An arginine is the most distinctive residue of this site: a positive charge on a β-strand, close to a largely nonpolar surface. A binder here has to do two jobs at once, covering greasy side chains and giving that arginine a polar partner. The target is a CheW-like domain-containing protein from Gammaproteobacteria, of a family best known from bacterial chemotaxis signalling.

Target sequence: MTTLELSRQFLTFQLAGDLYGVPTGCVREIIEYGAVTAVPMLPPAMRGVINLRGAAVPVVDLGMRFHQRLTETSRRSCIVVLEIQVGERSQVFGIVVDAVCEVLELAAEVVEPAPRFGATIRTDFILGMAKQDAGFIILLDMDRVLGEDDLARLADMSAA

The binder is a 69-residue miniprotein, and this is the first parent sequence: PPPPFPFSSEESRRAFRFLLRLFVKATKNMSEEEAREKWAEFWRFLQDAGADEELKEEYERAYDRRFNQ

This is the structural model for those sequences.
Amino acid sequence: MTTLELSRQFLTFQLAGDLYGVPTGCVREIIEYGAVTAVPMLPPAMRGVINLRGAAVPVVDLGMRFHQRLTETSRRSCIVVLEIQVGERSQVFGIVVDAVCEVLELAAEVVEPAPRFGATIRTDFILGMAKQDAGFIILLDMDRVLGEDDLARLADMSAA
Amino acid sequence: PPPPFPFSSEESRRAFRFLLRLFVKATKNMSEEEAREKWAEFWRFLQDAGADEELKEEYERAYDRRFNQ
């Protein structure tokens, strides 16, 4: 192995005025937001399922997950299809985003830890913050964001 | 309109299994009467989606654990 540090590529996207990134290694594809089939009694953060070329893909609303507010969709809205680890199994999810931006290559030394104060979202969702010319990119730990127990707790709260 | 969700792929089965787990957790604190109504609704959803025999068996086992334990 050479002494060069390995950098990671992130797909960046906008959500509710902030810029986020996920590792491209978990990204399967990006599609336009479209018809989502509702599923009974799921947590509000679960928009439902889509039929992606014959495969069912659950769709999560990150706006609802992060801010308890359903994402307003537009013609620019996308579903980013991800494969992540949930417990001992991999799962394929779609996440609703306001717009997909670009793929960036980020060296580990430009990634700072989550802020102690004023974090936009829960800090256990954050892998790190990357400084860019246009501000910071919030790098997400999707295994934590899409945690099955946390999603189920949101449903319990909405039933109150 | 898109076609029904065929359960011909392992990804579809995994997706619906995940949704069933969330549904089980979401209905855990309901009264039995209310929960039975919601479970019947979810069963109809699975049937309309074309659930295969394996997923139907998983639903039935979860149903028994919730109501017949």
């Amino acid at each position: 192995m050479t002494t060069l540090e390995l950098s990671r590529q992130f797909l960046t996207f906008q959500l509710a005025g902030d810029l986020y990134g996920v590792p491209t290694g978990c990204v399967r594809e990006i599609i336009e937001y479209g018809a989502v089939t509702a599923v009974p009694m799921l947590p509000p953060a679960m928009r439902g399922v889509i039929n992606l070329r014959g495969a069912a893909v659950p769709v999560v609303d990150l706006g609802m997950r992060f801010h308890q507010r359903l994402t307003e969709t537009s013609r620019r809205s996308c579903i980013v299809v991800l494969e992540i680890q949930v417990g001992e199994r991999s799962q394929v999810f779609g996440i609703v985003v306001d717009a997909v931006c670009e793929v960036l290559e980020l060296a580990a030394e430009v990634v700072e830890p989550a802020p102690r104060f004023g974090a936009t979202i829960r800090t256990d969702f954050i892998l790190g913050m990357a400084k860019q010319d246009a501000g910071f990119i919030i790098l997400l730990d999707m295994d934590r964001v899409l945690g099955e127990d946390d999603l189920a707790r949101l449903a319990d709260m909405s039933a109150a | 309109p898109p076609p029904p969700f065929p359960f011909s792929s392992e990804e579809s089965r995994r997706a619906f299994r995940f949704l069933l787990r969330l549904f089980v957790k979401a209905t855990k604190n309901m009264s039995e009467e209310e929960a039975r109504e919601k479970w019947a609704e979810f069963w109809r959803f699975l049937q309309d989606a074309g659930a295969d025999e394996e997923l139907k068996e998983e639903y039935e086992r979860a149903y028994d654990r919730r109501f017949n334990q």

The arginine is Arg28 of the target. Around it lie strand residues Val49, Ile50, Asn51, Ala56, Pro58 and Phe93, the loop residues Val39, Pro40 and Met41, and a helix carrying Leu151, Ala152 and Asp156. In the starting model, the binder's Glu11 forms a salt bridge with Arg28, Phe5 covers the strand residues, and helix 1 runs on toward the target's helix. Every structure and ranking below is a computed estimate that only experiments could confirm. Each mutant is compared with the current parent sequence and replaces it only if it ranks better.

## Mutant 1: positions 22 and 45

The substitutions are leucine 22 to alanine, in helix 1, and phenylalanine 45 to tyrosine, in helix 2. The mutant ranks far worse, and the parent sequence stays. In the parent, Leu22 packs against the target's Met46, Leu151 and Ala152, while Phe45 covers Val39 and Pro40. The mutant's predicted pose is too uncertain to read new contacts from. Alanine is probably too small to fill leucine's place, though the pair cannot be separated.

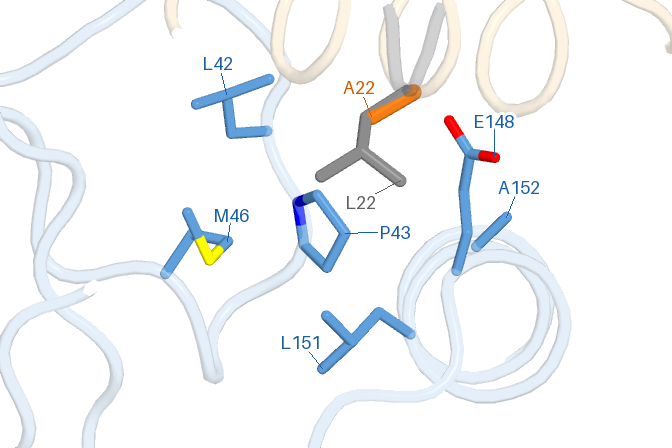
Leucine 22 to alanine, with the variant laid onto the earlier design's pose, near target residues Met46, Leu151 and Ala152; the old side chain is gray, the new one orange and the target blue. Dashes in these pictures mark polar contacts in a single prediction; only those that persist from model to model count as bonds in the text.

## Mutant 2: positions 16 and 38

Here phenylalanine 16 becomes threonine in helix 1, and lysine 38 becomes asparagine in helix 2. Predicted binding is reduced, so the parent sequence is kept. Phe16 sits against the target's Ala56, a contact that threonine does not hold steadily. Asn38 still rests on Met41, as Lys38 does. The loss of a large nonpolar side chain at 16 is the likelier cause, but only an inference.

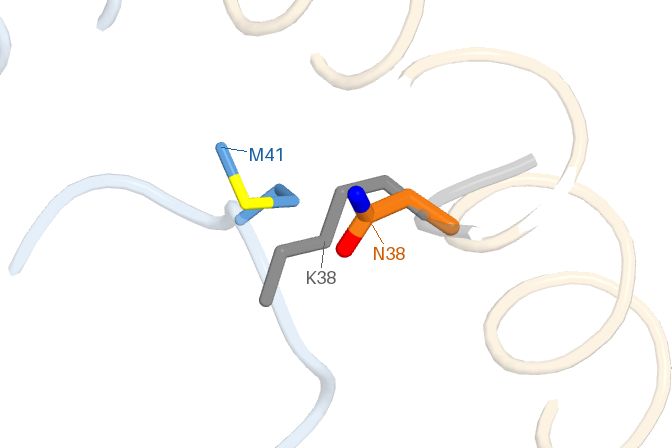
Lysine 38 to asparagine beside the target's Met41, with the old binder laid onto the new pose.

## Mutant 3: positions 5 and 15

This mutant combines phenylalanine 5 to tyrosine, in the N-terminal loop, with alanine 15 to leucine, in helix 1. It ranks worse than the parent sequence, which remains in place. Phe5 lies across the target's Thr37, Val49, Ile50, Asn51 and Ala56, and Ala15 touches Ala56 and Pro58. No trustworthy pose emerges for the mutant, so its contacts are unknown. Leucine's extra bulk at 15 may be hard to accommodate, but tyrosine's added polarity could matter too.

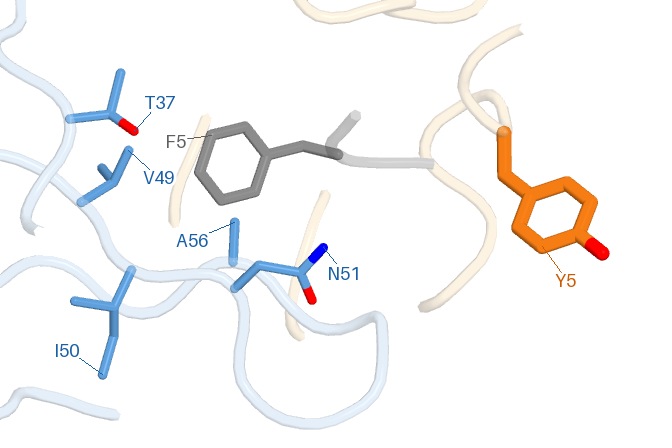
Phenylalanine 5 to tyrosine, with the variant laid onto the earlier design's pose, near target residues Thr37, Val49, Ile50, Asn51 and Ala56.

## Mutant 4: positions 3 and 45

Proline 3 to serine, in the loop, joins phenylalanine 45 to valine, in helix 2. Predicted binding is essentially unchanged, and the parent sequence stays. Residue 3 has no lasting target contact before or after. Val45 still packs on Val39 and Pro40, plausibly because it is nonpolar like phenylalanine. Elsewhere, Arg14 gains a hydrogen bond to the backbone of Ser90 and Thr27 reaches Met41, while Phe5 loses Ala56 and Leu22 loses Met46.

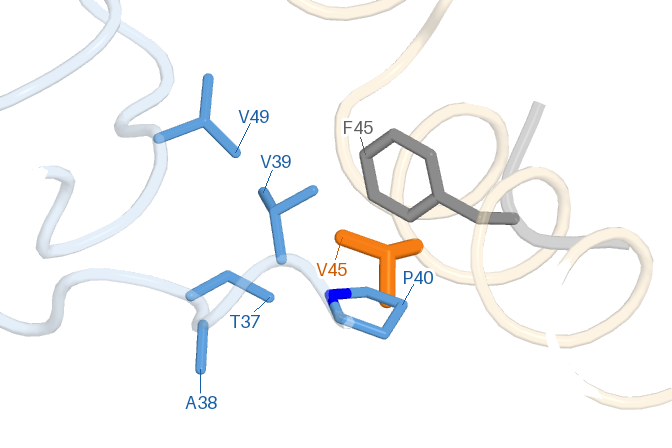
Phenylalanine 45 to valine, near target residues Val39 and Pro40.

## Mutant 5: positions 16 and 22

Two helix 1 substitutions come together: phenylalanine 16 to glutamine and leucine 22 to phenylalanine. The mutant ranks far worse, leaving the parent sequence in place. In the parent, Phe16 meets Ala56, and Leu22 meets Met46, Leu151 and Ala152. The model does not settle on a dependable arrangement for the replacements. Glutamine's polarity probably suits the nonpolar contact at 16 poorly; the share due to the larger side chain at 22 is unknown.

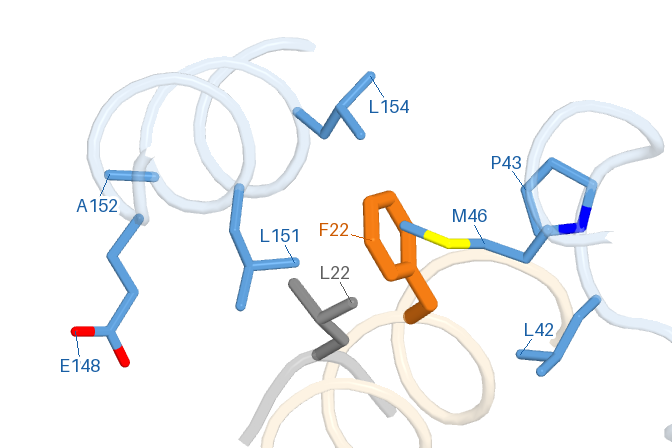
Leucine 22 to phenylalanine, near target residues Met46, Leu151 and Ala152.

## Mutant 6: positions 5 and 25

Phenylalanine 5 changes to tryptophan, and lysine 25, in helix 1, to arginine. The mutant ranks about level with the parent sequence, which is retained. Trp5 keeps Thr37, Val49, Asn51 and Ala56, losing only Ile50. Lys25 forms salt bridges with Glu148 and Asp149; Arg25 instead pairs with Asp156, and both pack on Ala152. Each substitution preserves the main character of its side chain, aromatic or positive, which may explain the small effect.

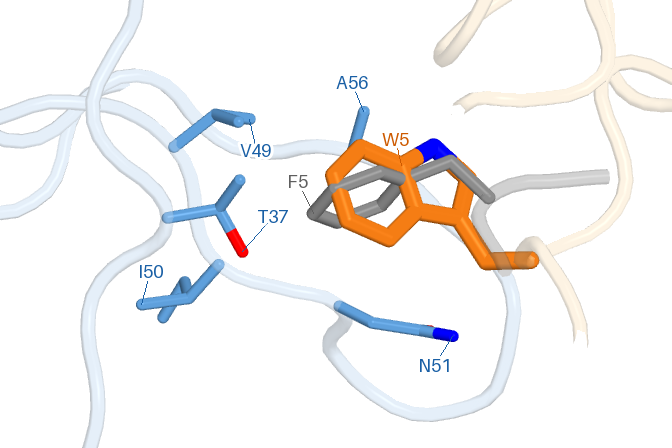
Phenylalanine 5 to tryptophan, near target residues Thr37, Val49, Ile50, Asn51 and Ala56.

## Mutant 7: positions 12 and 25

The substitutions are serine 12 to threonine and lysine 25 to glutamate, both in helix 1. This mutant ranks better, and both changes pass into the new parent sequence. Ser12 hydrogen-bonds to the backbone of Gly54 and Ala56; Thr12 keeps the Ala56 bond and also packs on that residue, perhaps through its extra methyl group. Glu25 gives up the salt bridges to Glu148 and Asp149 and sits near Asp156, a like charge, though it packs on Ala152 and Ala155. The contacts therefore do not show why glutamate is tolerated.

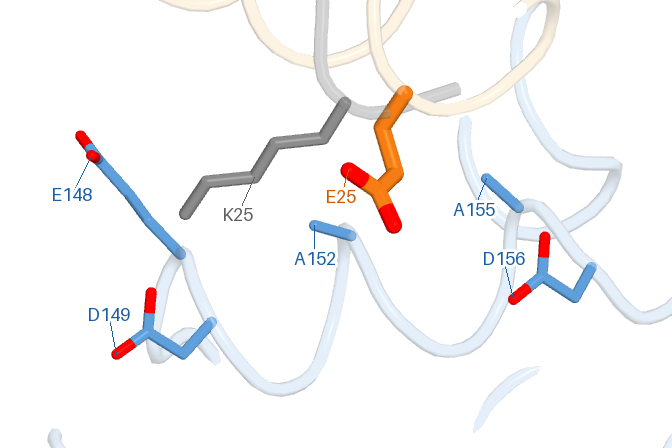
Lysine 25 to glutamate, near target residues Glu148, Asp149, Ala152, Ala155 and Asp156.

## Mutant 8: positions 19 and 41

Leucine 19 to aspartate, in helix 1, is paired with glutamate 41 to valine, in helix 2. Predicted binding is greatly reduced, and the parent sequence stands. Leu19 packs on Met46 in this parent, while Glu41 lies against Pro40. No reliable new contacts can be assigned. A negative charge beside nonpolar Met46 is a likely problem, although valine 41 is untested alone.

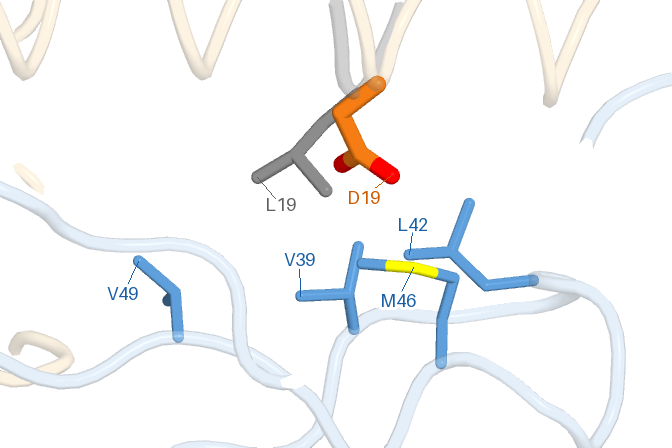
Leucine 19 to aspartate, with the variant laid onto the earlier design's pose, near target residues Val39, Leu42, Met46 and Val49.

## Mutant 9: positions 11 and 18

Glutamate 11 becomes alanine and phenylalanine 18 becomes isoleucine, both in helix 1. The result ranks far worse, so neither change is carried forward. Glu11 pairs with Arg28 and packs on Ala55; Phe18 reaches Met46, Pro58, Phe93 and Leu151. The mutant's interface cannot be modelled with confidence. Alanine offers Arg28 no charged or polar partner, a probable part of the loss, but isoleucine's share is unresolved.

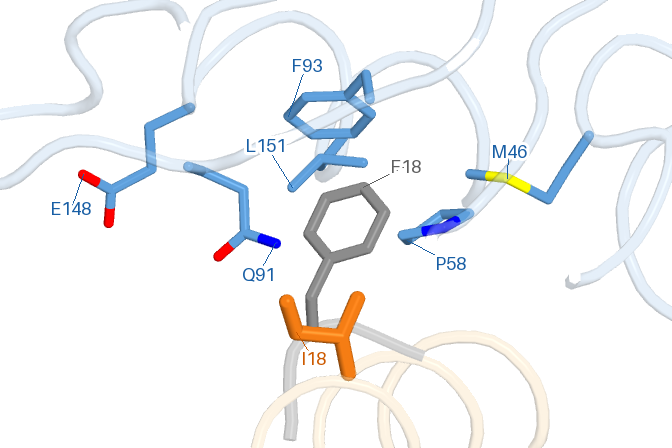
Phenylalanine 18 to isoleucine, near target residues Met46, Pro58, Phe93 and Leu151.

## Mutant 10: positions 4 and 54

Proline 4, in the loop, changes to arginine, and glutamate 54, in helix 3, to alanine. The mutant ranks better and becomes the parent sequence with both substitutions. Yet Pro4 has only a marginal contact with Asn51, Arg4 has no lasting one, and residue 54 touches nothing on the target in either version. Neighbouring Pro3 now packs on Thr37. These contacts do not explain the gain.

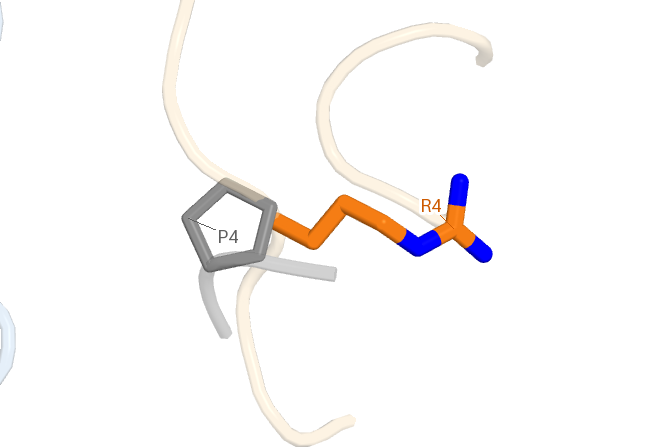
Proline 4 to arginine, with no target residue close enough to be drawn.

## Mutant 11: positions 11 and 14

In helix 1, glutamate 11 changes to alanine and arginine 14 to proline. Predicted binding is far lower, and the parent sequence remains. Ala11 still packs on Ala55 but loses the salt bridge with Arg28. Arg14's slight contact with Ser90 and Gln91 shrinks to a slight one with Gln91. Phe7 and Ser8 gain contacts with the target's strand region, while Phe5 loses Val49 and Ala56. Losing Arg28's charged partner probably contributes, but proline 14 clouds the verdict.

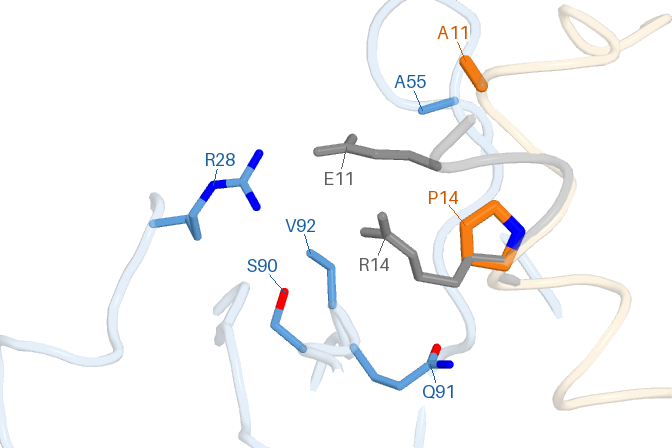
Glutamate 11 to alanine and arginine 14 to proline, near target residues Arg28, Ala55, Ser90, Gln91 and Val92.

## Mutant 12: positions 14 and 15

Arginine 14 to glutamate comes with alanine 15 to valine, both in helix 1. The mutant ranks worse and is set aside. Glu14 has no steady target contact, whereas Val15 still packs on Ala56 and Pro58. Arg4's backbone gains a hydrogen bond to Asn51 and Lys28 a salt bridge with Asp156, but Thr12 loses both its contacts with Ala56. Valine's larger size may disturb this close-packed stretch, though the reversed charge at 14 is an equally open explanation.

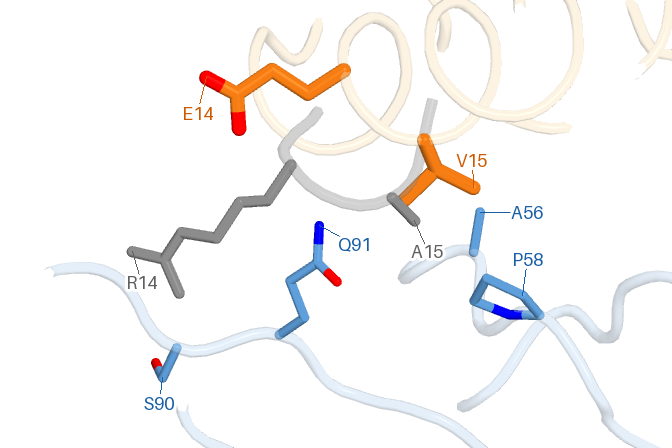
Alanine 15 to valine and arginine 14 to glutamate, near target residues Ala56, Pro58, Ser90 and Gln91.

## Mutant 13: positions 6 and 11

Proline 6, in the loop, becomes aspartate, and glutamate 11 becomes glutamine. Predicted binding is improved, and both substitutions enter the parent sequence. Asp6 still packs on Gly54 and adds a backbone-to-backbone hydrogen bond with it. Gln11 trades the salt bridge for a hydrogen bond to Arg28, bonds to the backbone of Ala56 and packs on Val92. Glutamine's uncharged polar side chain may suit this mixed setting, but the two changes are not separated. Arg14 also gains hydrogen bonds to Ser90.

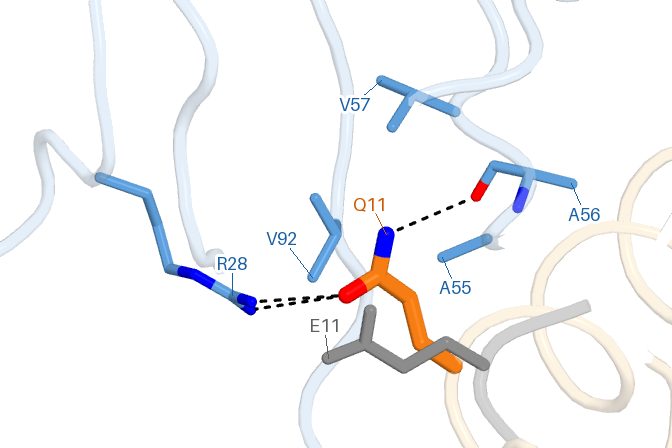
Glutamate 11 to glutamine, near target residues Arg28, Ala55, Ala56, Val57 and Val92.

## Mutant 14: positions 25 and 45

Glutamate 25 to serine is combined with phenylalanine 45 to tyrosine. The mutant ranks worse, so the parent sequence holds. Locally this is surprising: Ser25 replaces a like-charge approach to Asp156 with a hydrogen bond, and Tyr45 still packs on Val39 and Pro40. Elsewhere, Asp6 loses its packing on Gly54, Gln11 its bond to the backbone of Ala56, and Arg14 a backbone hydrogen bond to Gln91. Tyrosine's added polarity against a nonpolar patch may also count.

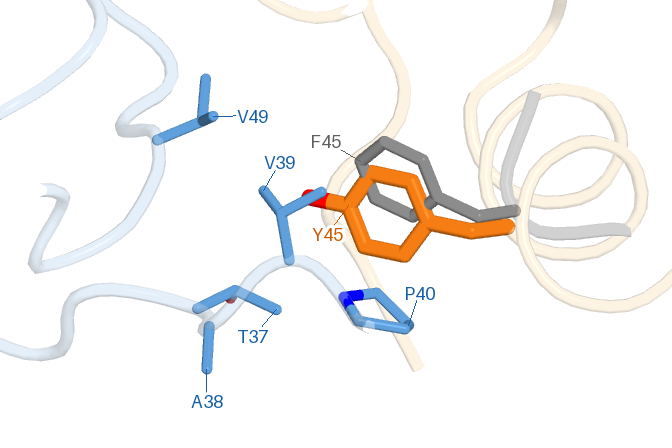
Phenylalanine 45 to tyrosine, near target residues Val39 and Pro40.

## Mutant 15: positions 17 and 18

Arginine 17 to lysine and phenylalanine 18 to leucine sit side by side in helix 1. Predicted binding is practically unchanged, and the parent sequence is kept. Arg17 lies near the like-charged Arg89; Lys17 makes no steady contact. Leu18 keeps Phe93 and Leu151 but loses Met46 and Pro58. Leucine's nonpolar character probably preserves enough of the contact.

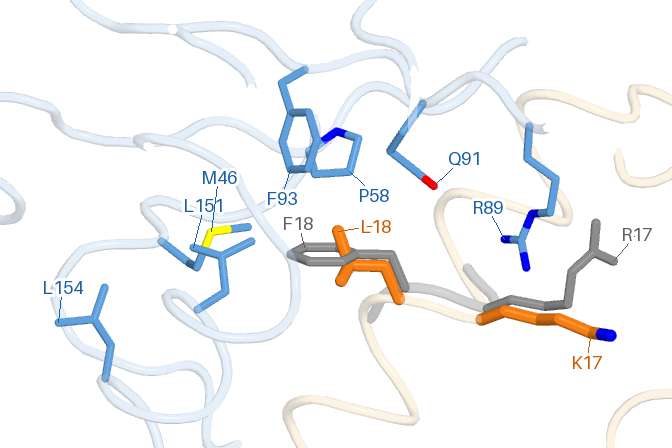
Phenylalanine 18 to leucine and arginine 17 to lysine, near target residues Met46, Pro58, Arg89, Phe93 and Leu151.

## Mutant 16: positions 5 and 21

Phenylalanine 5 becomes asparagine, and arginine 21, in helix 1, becomes lysine. The mutant ranks far worse, and the parent sequence stays. Phe5 covers Val49, Ile50, Asn51 and Ala56; Asn5 only grazes Asn51. Lys21 gains a salt bridge with Glu148, which evidently does not compensate. The small polar side chain at 5 is the likelier culprit, since it gives up most of a nonpolar contact.

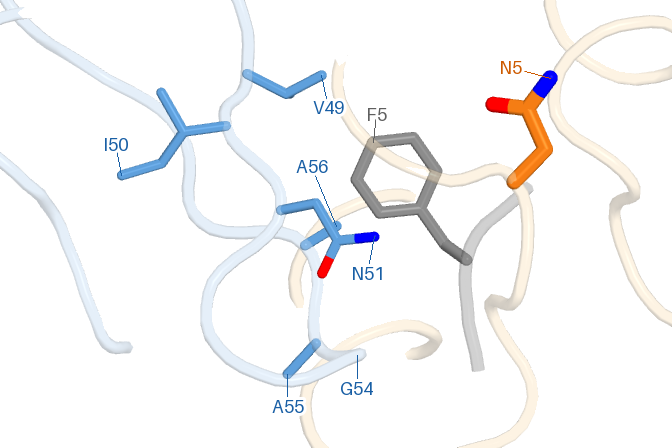
Phenylalanine 5 to asparagine, near target residues Val49, Ile50, Asn51 and Ala56.

## The final design

The best-ranked sequence is mutant 13, which ranks far better than the starting design. It carries arginine 4, aspartate 6, glutamine 11, threonine 12, glutamate 25 and alanine 54: PPPRFDFSSEQTRRAFRFLLRLFVEATKNMSEEEAREKWAEFWRFLQDAGADEALKEEYERAYDRRFNQ

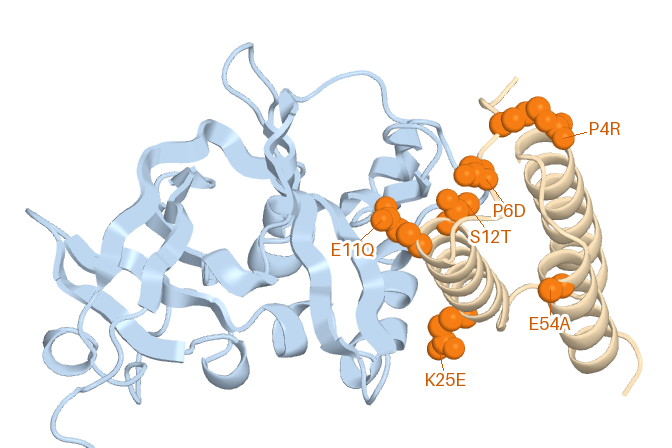
The whole final complex, with the target pale blue, the binder pale orange and the side chains that differ from the start shown as orange spheres.

## What this target wants from a binder

The predictions favor a nonpolar core along the loop and helix 1. Position 5 wants a large aromatic: phenylalanine or tryptophan holds the strand patch, while asparagine fares badly. Position 18 accepts phenylalanine or leucine against Phe93 and Leu151. Leucine at 22 and phenylalanine at 16 look worth keeping, and a charge at 19 looks risky, although each of those tests included a second change. At 45, facing Val39 and Pro40, phenylalanine or valine is favored over tyrosine. Position 15 seems to prefer small alanine, again with paired evidence.

Arg28 calls for a polar partner at position 11. Glutamate and glutamine both appear in well-ranked designs, whereas both mutants with alanine fall far behind. Threonine at 12 and arginine at 14 complete the polar contacts with Ala56, Ser90 and Gln91.

Charge matching alone is a poor guide. Position 25 tolerates lysine, arginine or glutamate near the acidic helix, and a new salt bridge from position 21 does not rescue a lost aromatic at 5. The benefits at 4, 6 and 54 come from paired changes and remain unassigned. Above all, the predictions favor protecting the nonpolar contacts first, then tuning the polar ones around Arg28.